The binder covers a mostly helical patch on a CHAT domain-containing protein from Bacteroidales, where small and hydrophobic side chains lie among tyrosines and lysines. Every structure and outcome here is a computed prediction, not a measurement.

Target sequence: MKDGIICIETEWEHTVKGNRIALHTESLLSFLEKSWNCNVIYRRVATKAELQYYLDRFRNVEYGDYSIFYLSFHGDTHSISLEGEKRDDKIVTLKDLSIMAKGLFTNKFVHFSSCRTLLGSSREIENFKSDTGASYVSGYTKSVDGILSAINDIAYFDQIFRYKKKKALVTTSMEKYYLGLDEKLGFKI

Starting binder, 87 residues: GTDDIEDEMLEIGLSVIKSNGDNKEIKRIFDKMFAAYDQKNIDYDKIYELAIELVKALIRLVPSKREKLKEYLKEIKKEYKKFKKNQ

This is the structural model for those sequences.
Amino acid sequence: MKDGIICIETEWEHTVKGNRIALHTESLLSFLEKSWNCNVIYRRVATKAELQYYLDRFRNVEYGDYSIFYLSFHGDTHSISLEGEKRDDKIVTLKDLSIMAKGLFTNKFVHFSSCRTLLGSSREIENFKSDTGASYVSGYTKSVDGILSAINDIAYFDQIFRYKKKKALVTTSMEKYYLGLDEKLGFKI
Amino acid sequence: GTDDIEDEMLEIGLSVIKSNGDNKEIKRIFDKMFAAYDQKNIDYDKIYELAIELVKALIRLVPSKREKLKEYLKEIKKEYKKFKKNQ
């Protein structure tokens, strides 16, 4: 039975020049797809309504074999941001997201590829896991370089596939083999 | 499923390693688990044998979860028997 990654990434472009910038996320996903023969879904979102639309769509049982939610956004402490929103809707806190994705992440690995999103109290992260059902919530506690975080994202997903999603083995192997990179990025599971 | 059971018993084992100063018996089983999974073609007979070894060790080492772990051992043995029949 094939496993899969659902990637939701923010629209990063907000200028004509910025819209011409190629993103590495699709290349990273293609590499994982070919390396592990896994299924990949990739969607871009700009607004809170678009994010909600896709979260609701991925509740359908046909997406049940996708074990990983890969969330690529601008981030800060216990939050992500949406480039197509203004004022109060621009920042989506972990609490906001837990309401939008209530129960969606049951038995899933949820990975935030965003700066600083896991910085702060573990209580907020545990509440998010409880409300959404997520088995593991991972991400970064520091501002991260885009290339180094992509390397760590590949390493993490590789360990998930290699150790057949056995969470204790994945966390141990990341700590054993990638400690230096993880400390530099503030990687947290 | 038994995948959920295996995942929970591995989490308990990791907790033992962290709380009991790297319990040598559990750590040795984990090292063998890593080696067994780090194969191109996984030998699931070996995985089942290691899972049984792990849960038996945890029954002795974690009295507060003993009844739950005994249930897990029963389910793992049942699934291993099923796996052997489907070979």
């Amino acid at each position: 039975m094939k496993d899969g990654i659902i990637c939701i990434e923010t629209e990063w472009e907000h200028t004509v020049k910025g819209n011409r910038i190629a993103l590495h996320t699709e290349s990273l996903l293609s590499f994982l797809e070919k390396s592990w023969n896994c299924n990949v879904i990739y969607r871009r979102v700009a607004t809170k309504a678009e994010l909600q639309y896709y979260l609701d769509r991925f509740r359908n049982v046909e997406y049940g074999d996708y074990s990983i939610f890969y969330l690529s956004f601008h981030g800060d402490t216990h939050s992500i941001s949406l480039e197509g929103e203004k004022r109060d809707d621009k920042i989506v806190t972990l609490k906001d997201l837990s309401i939008m994705a209530k129960g969606l992440f049951t038995n899933k690995f949820v990975h935030f590829s965003s700066c600083r999103t896991l910085l702060g109290s573990s209580r907020e992260i545990e509440n998010f896991k409880s409300d959404t059902g997520a088995s593991y919530v991972s991400g970064y506690t520091k501002s991260v370089d885009g290339i180094l975080s992509a390397i760590n994202d590949i390493a993490y997903f590789d360990q998930i596939f290699r150790y057949k999603k056995k969470k204790a083995l994945v966390t141990t192997s990341m700590e054993k083999y990638y400690l230096g990179l993880d400390e530099k990025l503030g990687f947290k599971i | 499923g038994t995948d959920d059971i295996e995942d929970e018993m591995l989490e308990i084992g990791l907790s033992v390693i962290k709380s009991n100063g790297d319990n040598k018996e559990i750590k040795r089983i984990f090292d063998k688990m890593f080696a067994a999974y780090d194969q191109k073609n996984i030998d699931y007979d070996k995985i089942y044998e290691l899972a049984i070894e792990l849960v038996k060790a945890l029954i002795r080492l974690v009295p507060s979860k003993r009844e739950k772990l005994k249930e897990y051992l029963k389910e793992i043995k049942k699934e291993y028997k099923k796996f052997k029949k489907n070979q």

Residues numbered above 100 belong to the target, and the others to the binder, whose first two helices face the patch. Each variant is compared with its parent sequence, the best design so far.

## Variant 1

How would you rate leucine in place of Phe34, phenylalanine in place of Leu69 and glutamate in place of Lys82? Only Phe34 touches the target, at Tyr163, Leu169, Thr172 and Ser173.

Beneficial, by prediction, so this becomes the parent sequence. Leu34 gives up Thr172, while Phe30 gains Ala168 and Thr172, and Leu14 gains Thr171. A smaller residue may let its neighbours settle closer, though the two remote changes could contribute.

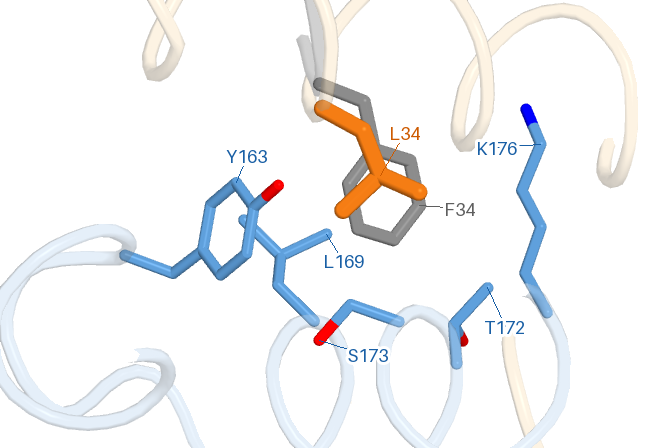
Leucine (orange) in place of Phe34 (gray), with target Tyr163, Leu169, Thr172 and Ser173 in blue. The close-ups each come from a single predicted structure, whose polar contacts are dashed; the text counts only contacts that most of the models share.

## Variant 2

Assume lysine in place of Glu11, leucine in place of Lys18 and serine in place of Asp38. Glu11 hydrogen-bonds to the Ala168 backbone; Lys18 and Asp38 form salt bridges with Glu175 and Arg162. Is binding predicted to drop?

Yes, sharply. Lys11 only grazes the target and both bridges disappear, losses that Ser38's hydrogen bond to Tyr163 apparently cannot offset.

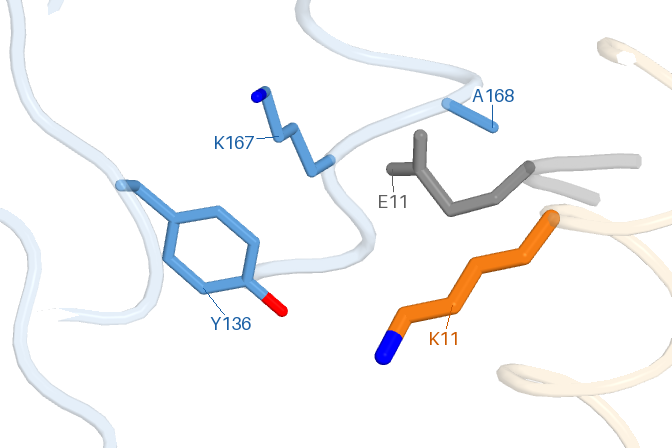
Lysine in place of Glu11, with target Tyr136, Lys167 and Ala168.

## Variant 3

Glutamate in place of Leu10, tyrosine in place of Met33 and aspartate in place of Tyr44: keep or toss? Leu10 rests against Lys166 and Leu169, Met33 meets Leu169, and Tyr44 brushes Lys164.

Toss; predicted binding worsens. Tyr33 still meets Leu169. Glu10 pairs with Lys166, but the Asp3 and Lys18 bridges vanish. Trading hydrophobic packing for charge may be the cost.

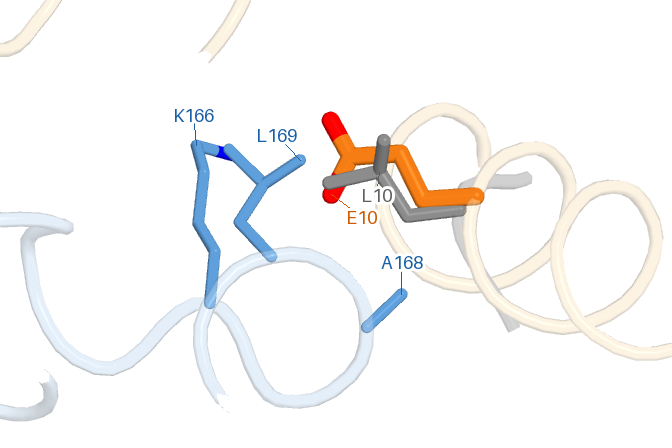
Glutamate in place of Leu10, with target Lys166, Ala168 and Leu169.

## Variant 4

If the binder carried tyrosine in place of Asp3, glutamine in place of Leu14 and isoleucine in place of Phe30, would binding strengthen? Asp3 pairs with Lys166, Leu14 contacts Ala168 and Thr171, and Phe30 covers Ala168, Leu169 and Thr172.

No, it is predicted to weaken greatly. Tyr3 meets Asn107 instead, Gln14 hydrogen-bonds to both threonines, and Ile30 hardly reaches the target. The new polar bonds probably cannot replace the lost packing and salt bridge.

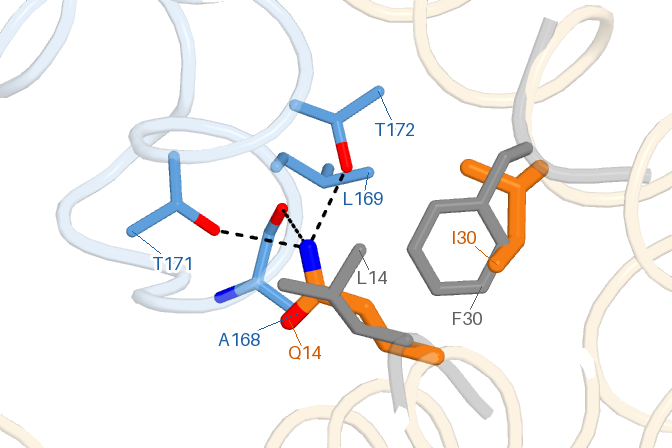
Glutamine in place of Leu14 and isoleucine in place of Phe30, with target Ala168, Leu169, Thr171 and Thr172.

## Variant 5

How does a variant with glutamate in place of Leu10 and glutamine in place of Glu11 compare with its parent? Leu10 lies against Lys166 and Leu169, and Glu11 bonds to the Ala168 backbone.

Its predicted affinity falls short. Gln11 hydrogen-bonds to Tyr136, while Glu10 makes only glancing contact. Both variants with Glu10 lose its position's contact with Leu169 and the Asp3 bridge, suggesting that an acid fits poorly here.

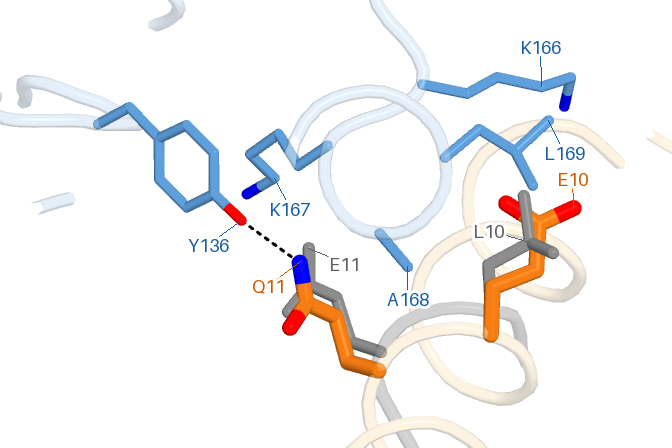
Glutamate in place of Leu10 and glutamine in place of Glu11, with target Tyr136, Lys166, Ala168 and Leu169.

## Variant 6

How would you rate methionine in place of Leu34, tyrosine in place of Leu61 and leucine in place of Phe69? Only Leu34 contacts the target, at Tyr163, Leu169 and Ser173.

Neutral, most likely, for predicted binding. Met34 keeps those partners and adds Thr172, while Met33 loses Leu169. Flexible methionine seems a fair substitute for leucine.

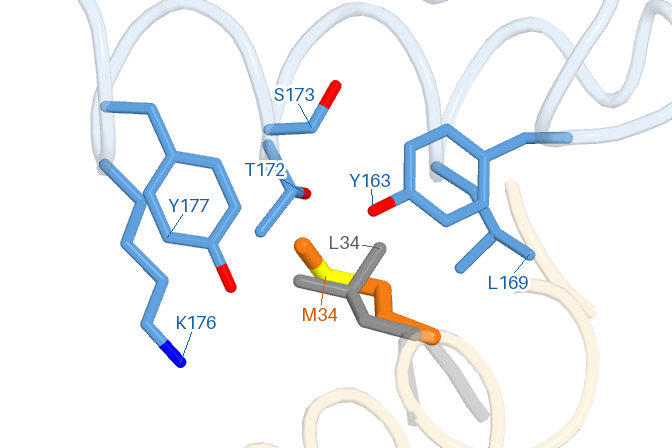
Methionine in place of Leu34, with target Tyr163, Leu169, Thr172 and Ser173.

## Variant 7

Assume proline in place of Glu6, methionine in place of Asp7 and lysine in place of Leu14. Both acids pair with Lys166, and Leu14 sits on Ala168 and Thr171. Is binding predicted to drop?

Yes, steeply. The binder finds no reliable placement, so new contacts cannot be read. Lost charge pairs, a helix-disrupting proline and a charge at a packing site are all plausible causes.

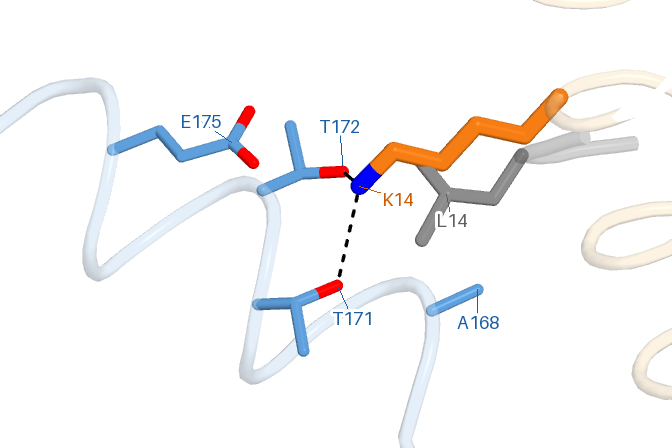
Lysine in place of Leu14, with target Ala168, Thr171, Thr172 and Glu175.

## Variant 8

Serine in place of Asp3 and phenylalanine in place of Leu34: keep or toss? Asp3 bridges to Lys166, and Leu34 meets Tyr163, Leu169 and Ser173.

Toss; predicted binding is much worse. Ser3 keeps only a hydrogen bond to Lys166. Phe34 swaps Ser173 for Thr172, and the contacts Leu14 and Phe30 gained in variant 1 disappear. The ring may crowd its neighbours, though the lost bridge could also matter.

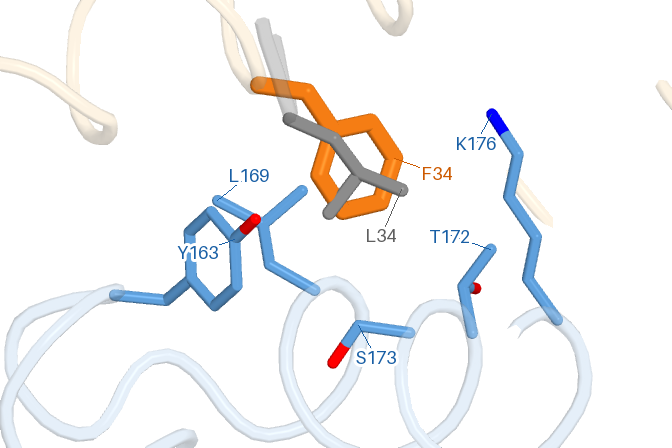
Phenylalanine in place of Leu34, with target Tyr163, Leu169, Thr172 and Ser173.

## Variant 9

If the binder carried arginine in place of Glu11 and leucine in place of Phe30, would binding strengthen? Both original residues touch Ala168, and Phe30 also covers Leu169 and Thr172.

No, a large weakening is predicted. Arg11 merely skims Ala168, and Leu30 skims Leu169. Leucine may lack the ring's reach, and arginine may sit badly near the target's lysines.

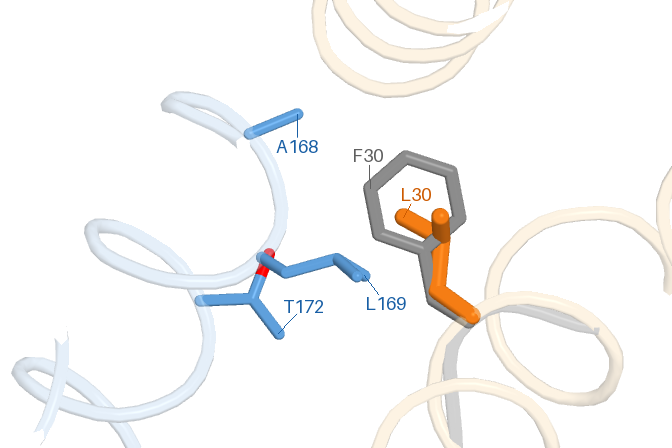
Leucine in place of Phe30, with target Ala168, Leu169 and Thr172.

## Variant 10

How does a variant with methionine in place of Leu34 and glutamate in place of Tyr44 compare with its parent? Leu34 contacts Tyr163, Leu169 and Ser173; Tyr44 brushes Lys164.

The two match closely in predicted affinity. Met34 again adds Thr172, and Glu44 makes no lasting contact, so position 44 appears to contribute little.

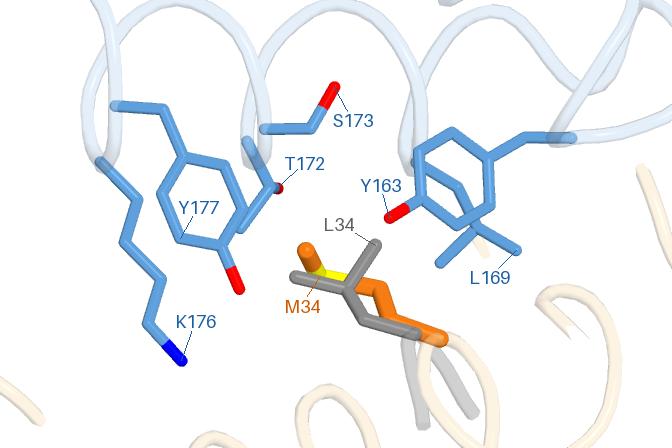
Methionine in place of Leu34, with target Tyr163, Leu169, Thr172 and Ser173.

## Variant 11

How would you rate proline in place of Leu14, methionine in place of Leu34 and tyrosine in place of Ile42? Leu14 touches Ala168 and Thr171, Leu34 touches Tyr163, Leu169 and Ser173, and Ile42 grazes Lys164.

Very harmful, by prediction. Tyr42 lies against Lys164 and bonds to the Arg162 backbone, but Pro14 loses Thr171, Met34 trades Leu169 for Thr172, and Glu11 loses its hydrogen bond. Since Met34 is tolerated elsewhere, proline distorting the first helix is the likeliest cause.

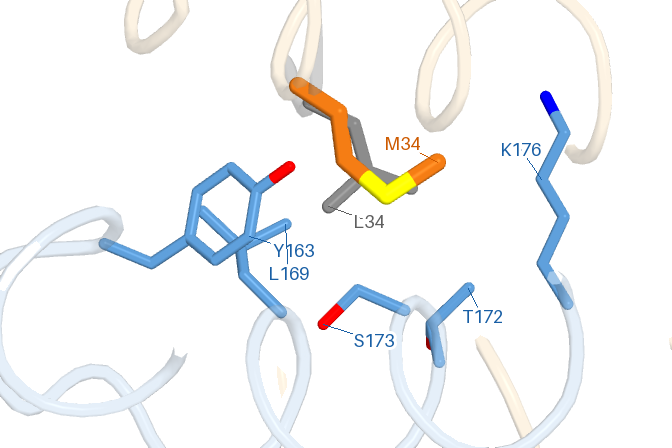
Methionine in place of Leu34, with target Tyr163, Leu169, Thr172 and Ser173.

## Variant 12

Assume tyrosine in place of Lys18, which pairs with Glu175, and glutamate in place of Tyr44, which brushes Lys164. Is binding predicted to drop?

No, it is predicted to stay level. Tyr18 packs against Glu175 and hydrogen-bonds to it, perhaps making up for the bridge. Asp38 shifts from Arg162 to Tyr163.

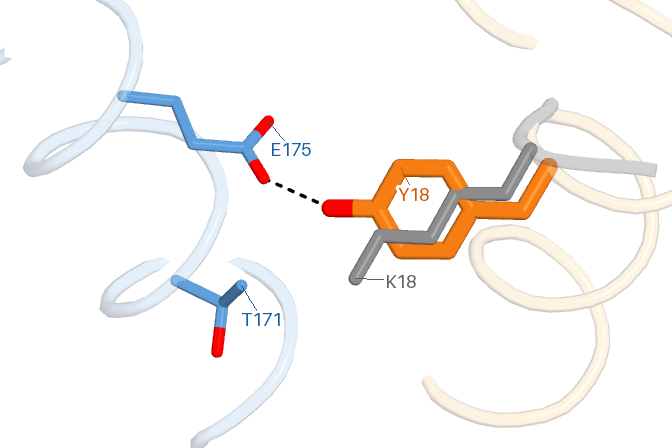
Tyrosine in place of Lys18, with target Thr171 and Glu175.

## Variant 13

Phenylalanine in place of both Leu10 and Asp38: keep or toss? Leu10 contacts Lys166 and Leu169, and Asp38 pairs with Arg162.

Toss; predicted binding falls steeply. Both rings keep those partners, but the salt bridges from positions 3 and 38 are lost. Variant 12 tolerates losing the latter, so added bulk or the missing polar group at 38 may matter more.

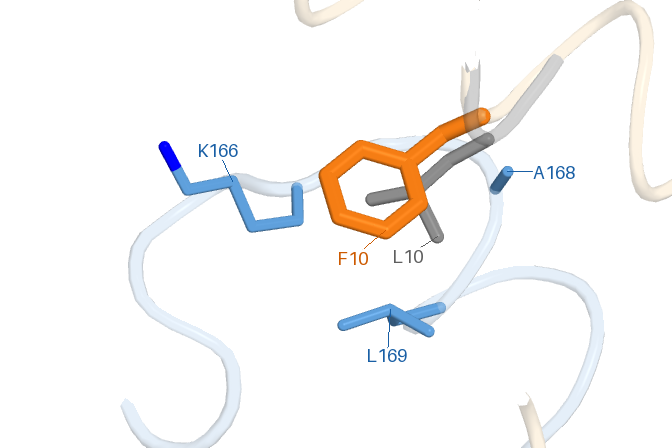
Phenylalanine in place of Leu10, with target Lys166, Ala168 and Leu169.

## Variant 14

If the binder carried isoleucine in place of Leu10, lysine in place of Glu11 and methionine in place of Lys18, would binding strengthen? The original residues engage Lys166 and Leu169, Ala168, and Glu175, respectively.

No, it is predicted to weaken markedly. Ile10 trades Lys166 for Ala168, Lys11 scarcely touches, and Met18 lets go. Leu14 and Phe30 also lose packing. A positive charge at 11 is again suspect, though never tested alone.

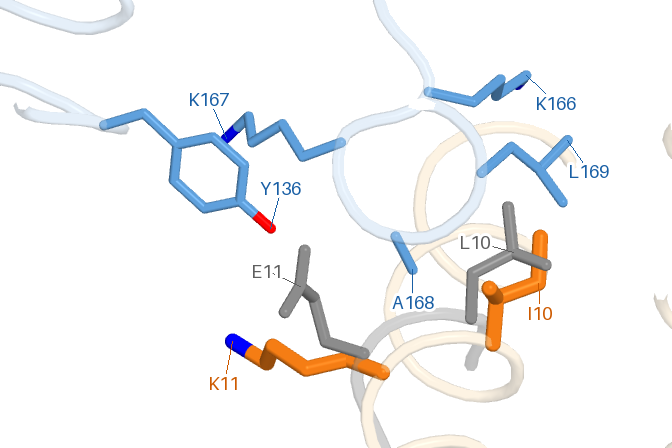
Isoleucine in place of Leu10 and lysine in place of Glu11, with target Tyr136, Lys166, Ala168 and Leu169.

## Variant 15

How does a variant with glutamine in place of Glu11 and tyrosine in place of Asp31 compare with its parent? Glu11 bonds to the Ala168 backbone, and Asp31 pairs with Lys176.

It outperforms the parent in predicted affinity, and both changes are kept. Gln11 hydrogen-bonds to Tyr136, Tyr31 lies against Thr172 and Lys176, and Asp38 turns from Arg162 to Tyr163. The ring plausibly extends the packed surface, but neither change is tested alone.

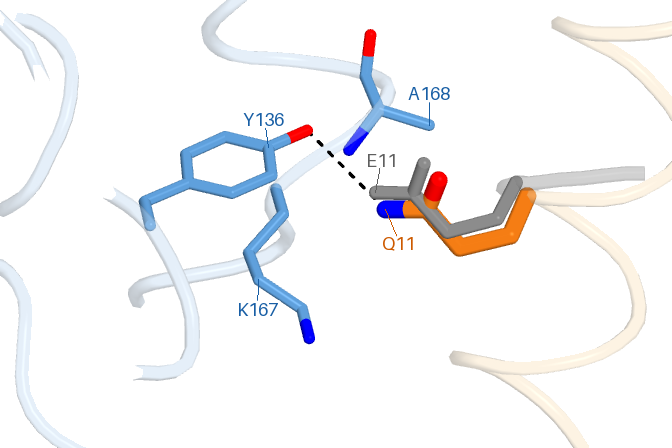
Glutamine in place of Glu11, with target Tyr136, Lys167 and Ala168.

## What the target wants

Variant 15 is the best overall, carrying Gln11, Tyr31, Leu34, Phe69 and Glu82. Its interface is confidently modelled, and its predicted binding is far better than the starting binder's.

Final binder: GTDDIEDEMLQIGLSVIKSNGDNKEIKRIFYKMLAAYDQKNIDYDKIYELAIELVKALIRLVPSKREKFKEYLKEIKKEYKEFKKNQ

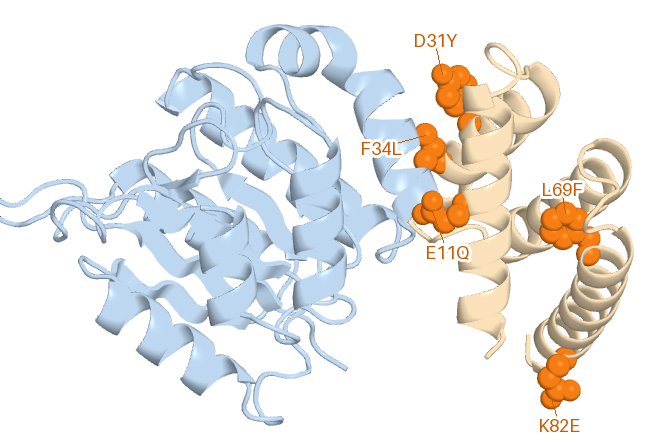
The final complex, with the target pale blue, the binder pale orange and side chains that differ from the start as orange spheres.

The predictions favor a hydrophobic centre over target Ala168, Leu169 and Tyr163: leucines at binder positions 10 and 14, phenylalanine at 30, and leucine or methionine at 34, flanked by Met33, Tyr37 and Tyr31. Around it they favor polar partners: acids at 3 and 6 for Lys166, glutamine or glutamate at 11, lysine or tyrosine at 18 for Glu175, and aspartate at 38 near Tyr163 and Tyr177.

Although the changes always come in groups, the predictions argue against proline in the first helix, positive charge at 11, polar residues at 10 or 14, smaller side chains at 30, and phenylalanine at 10, 34 or 38.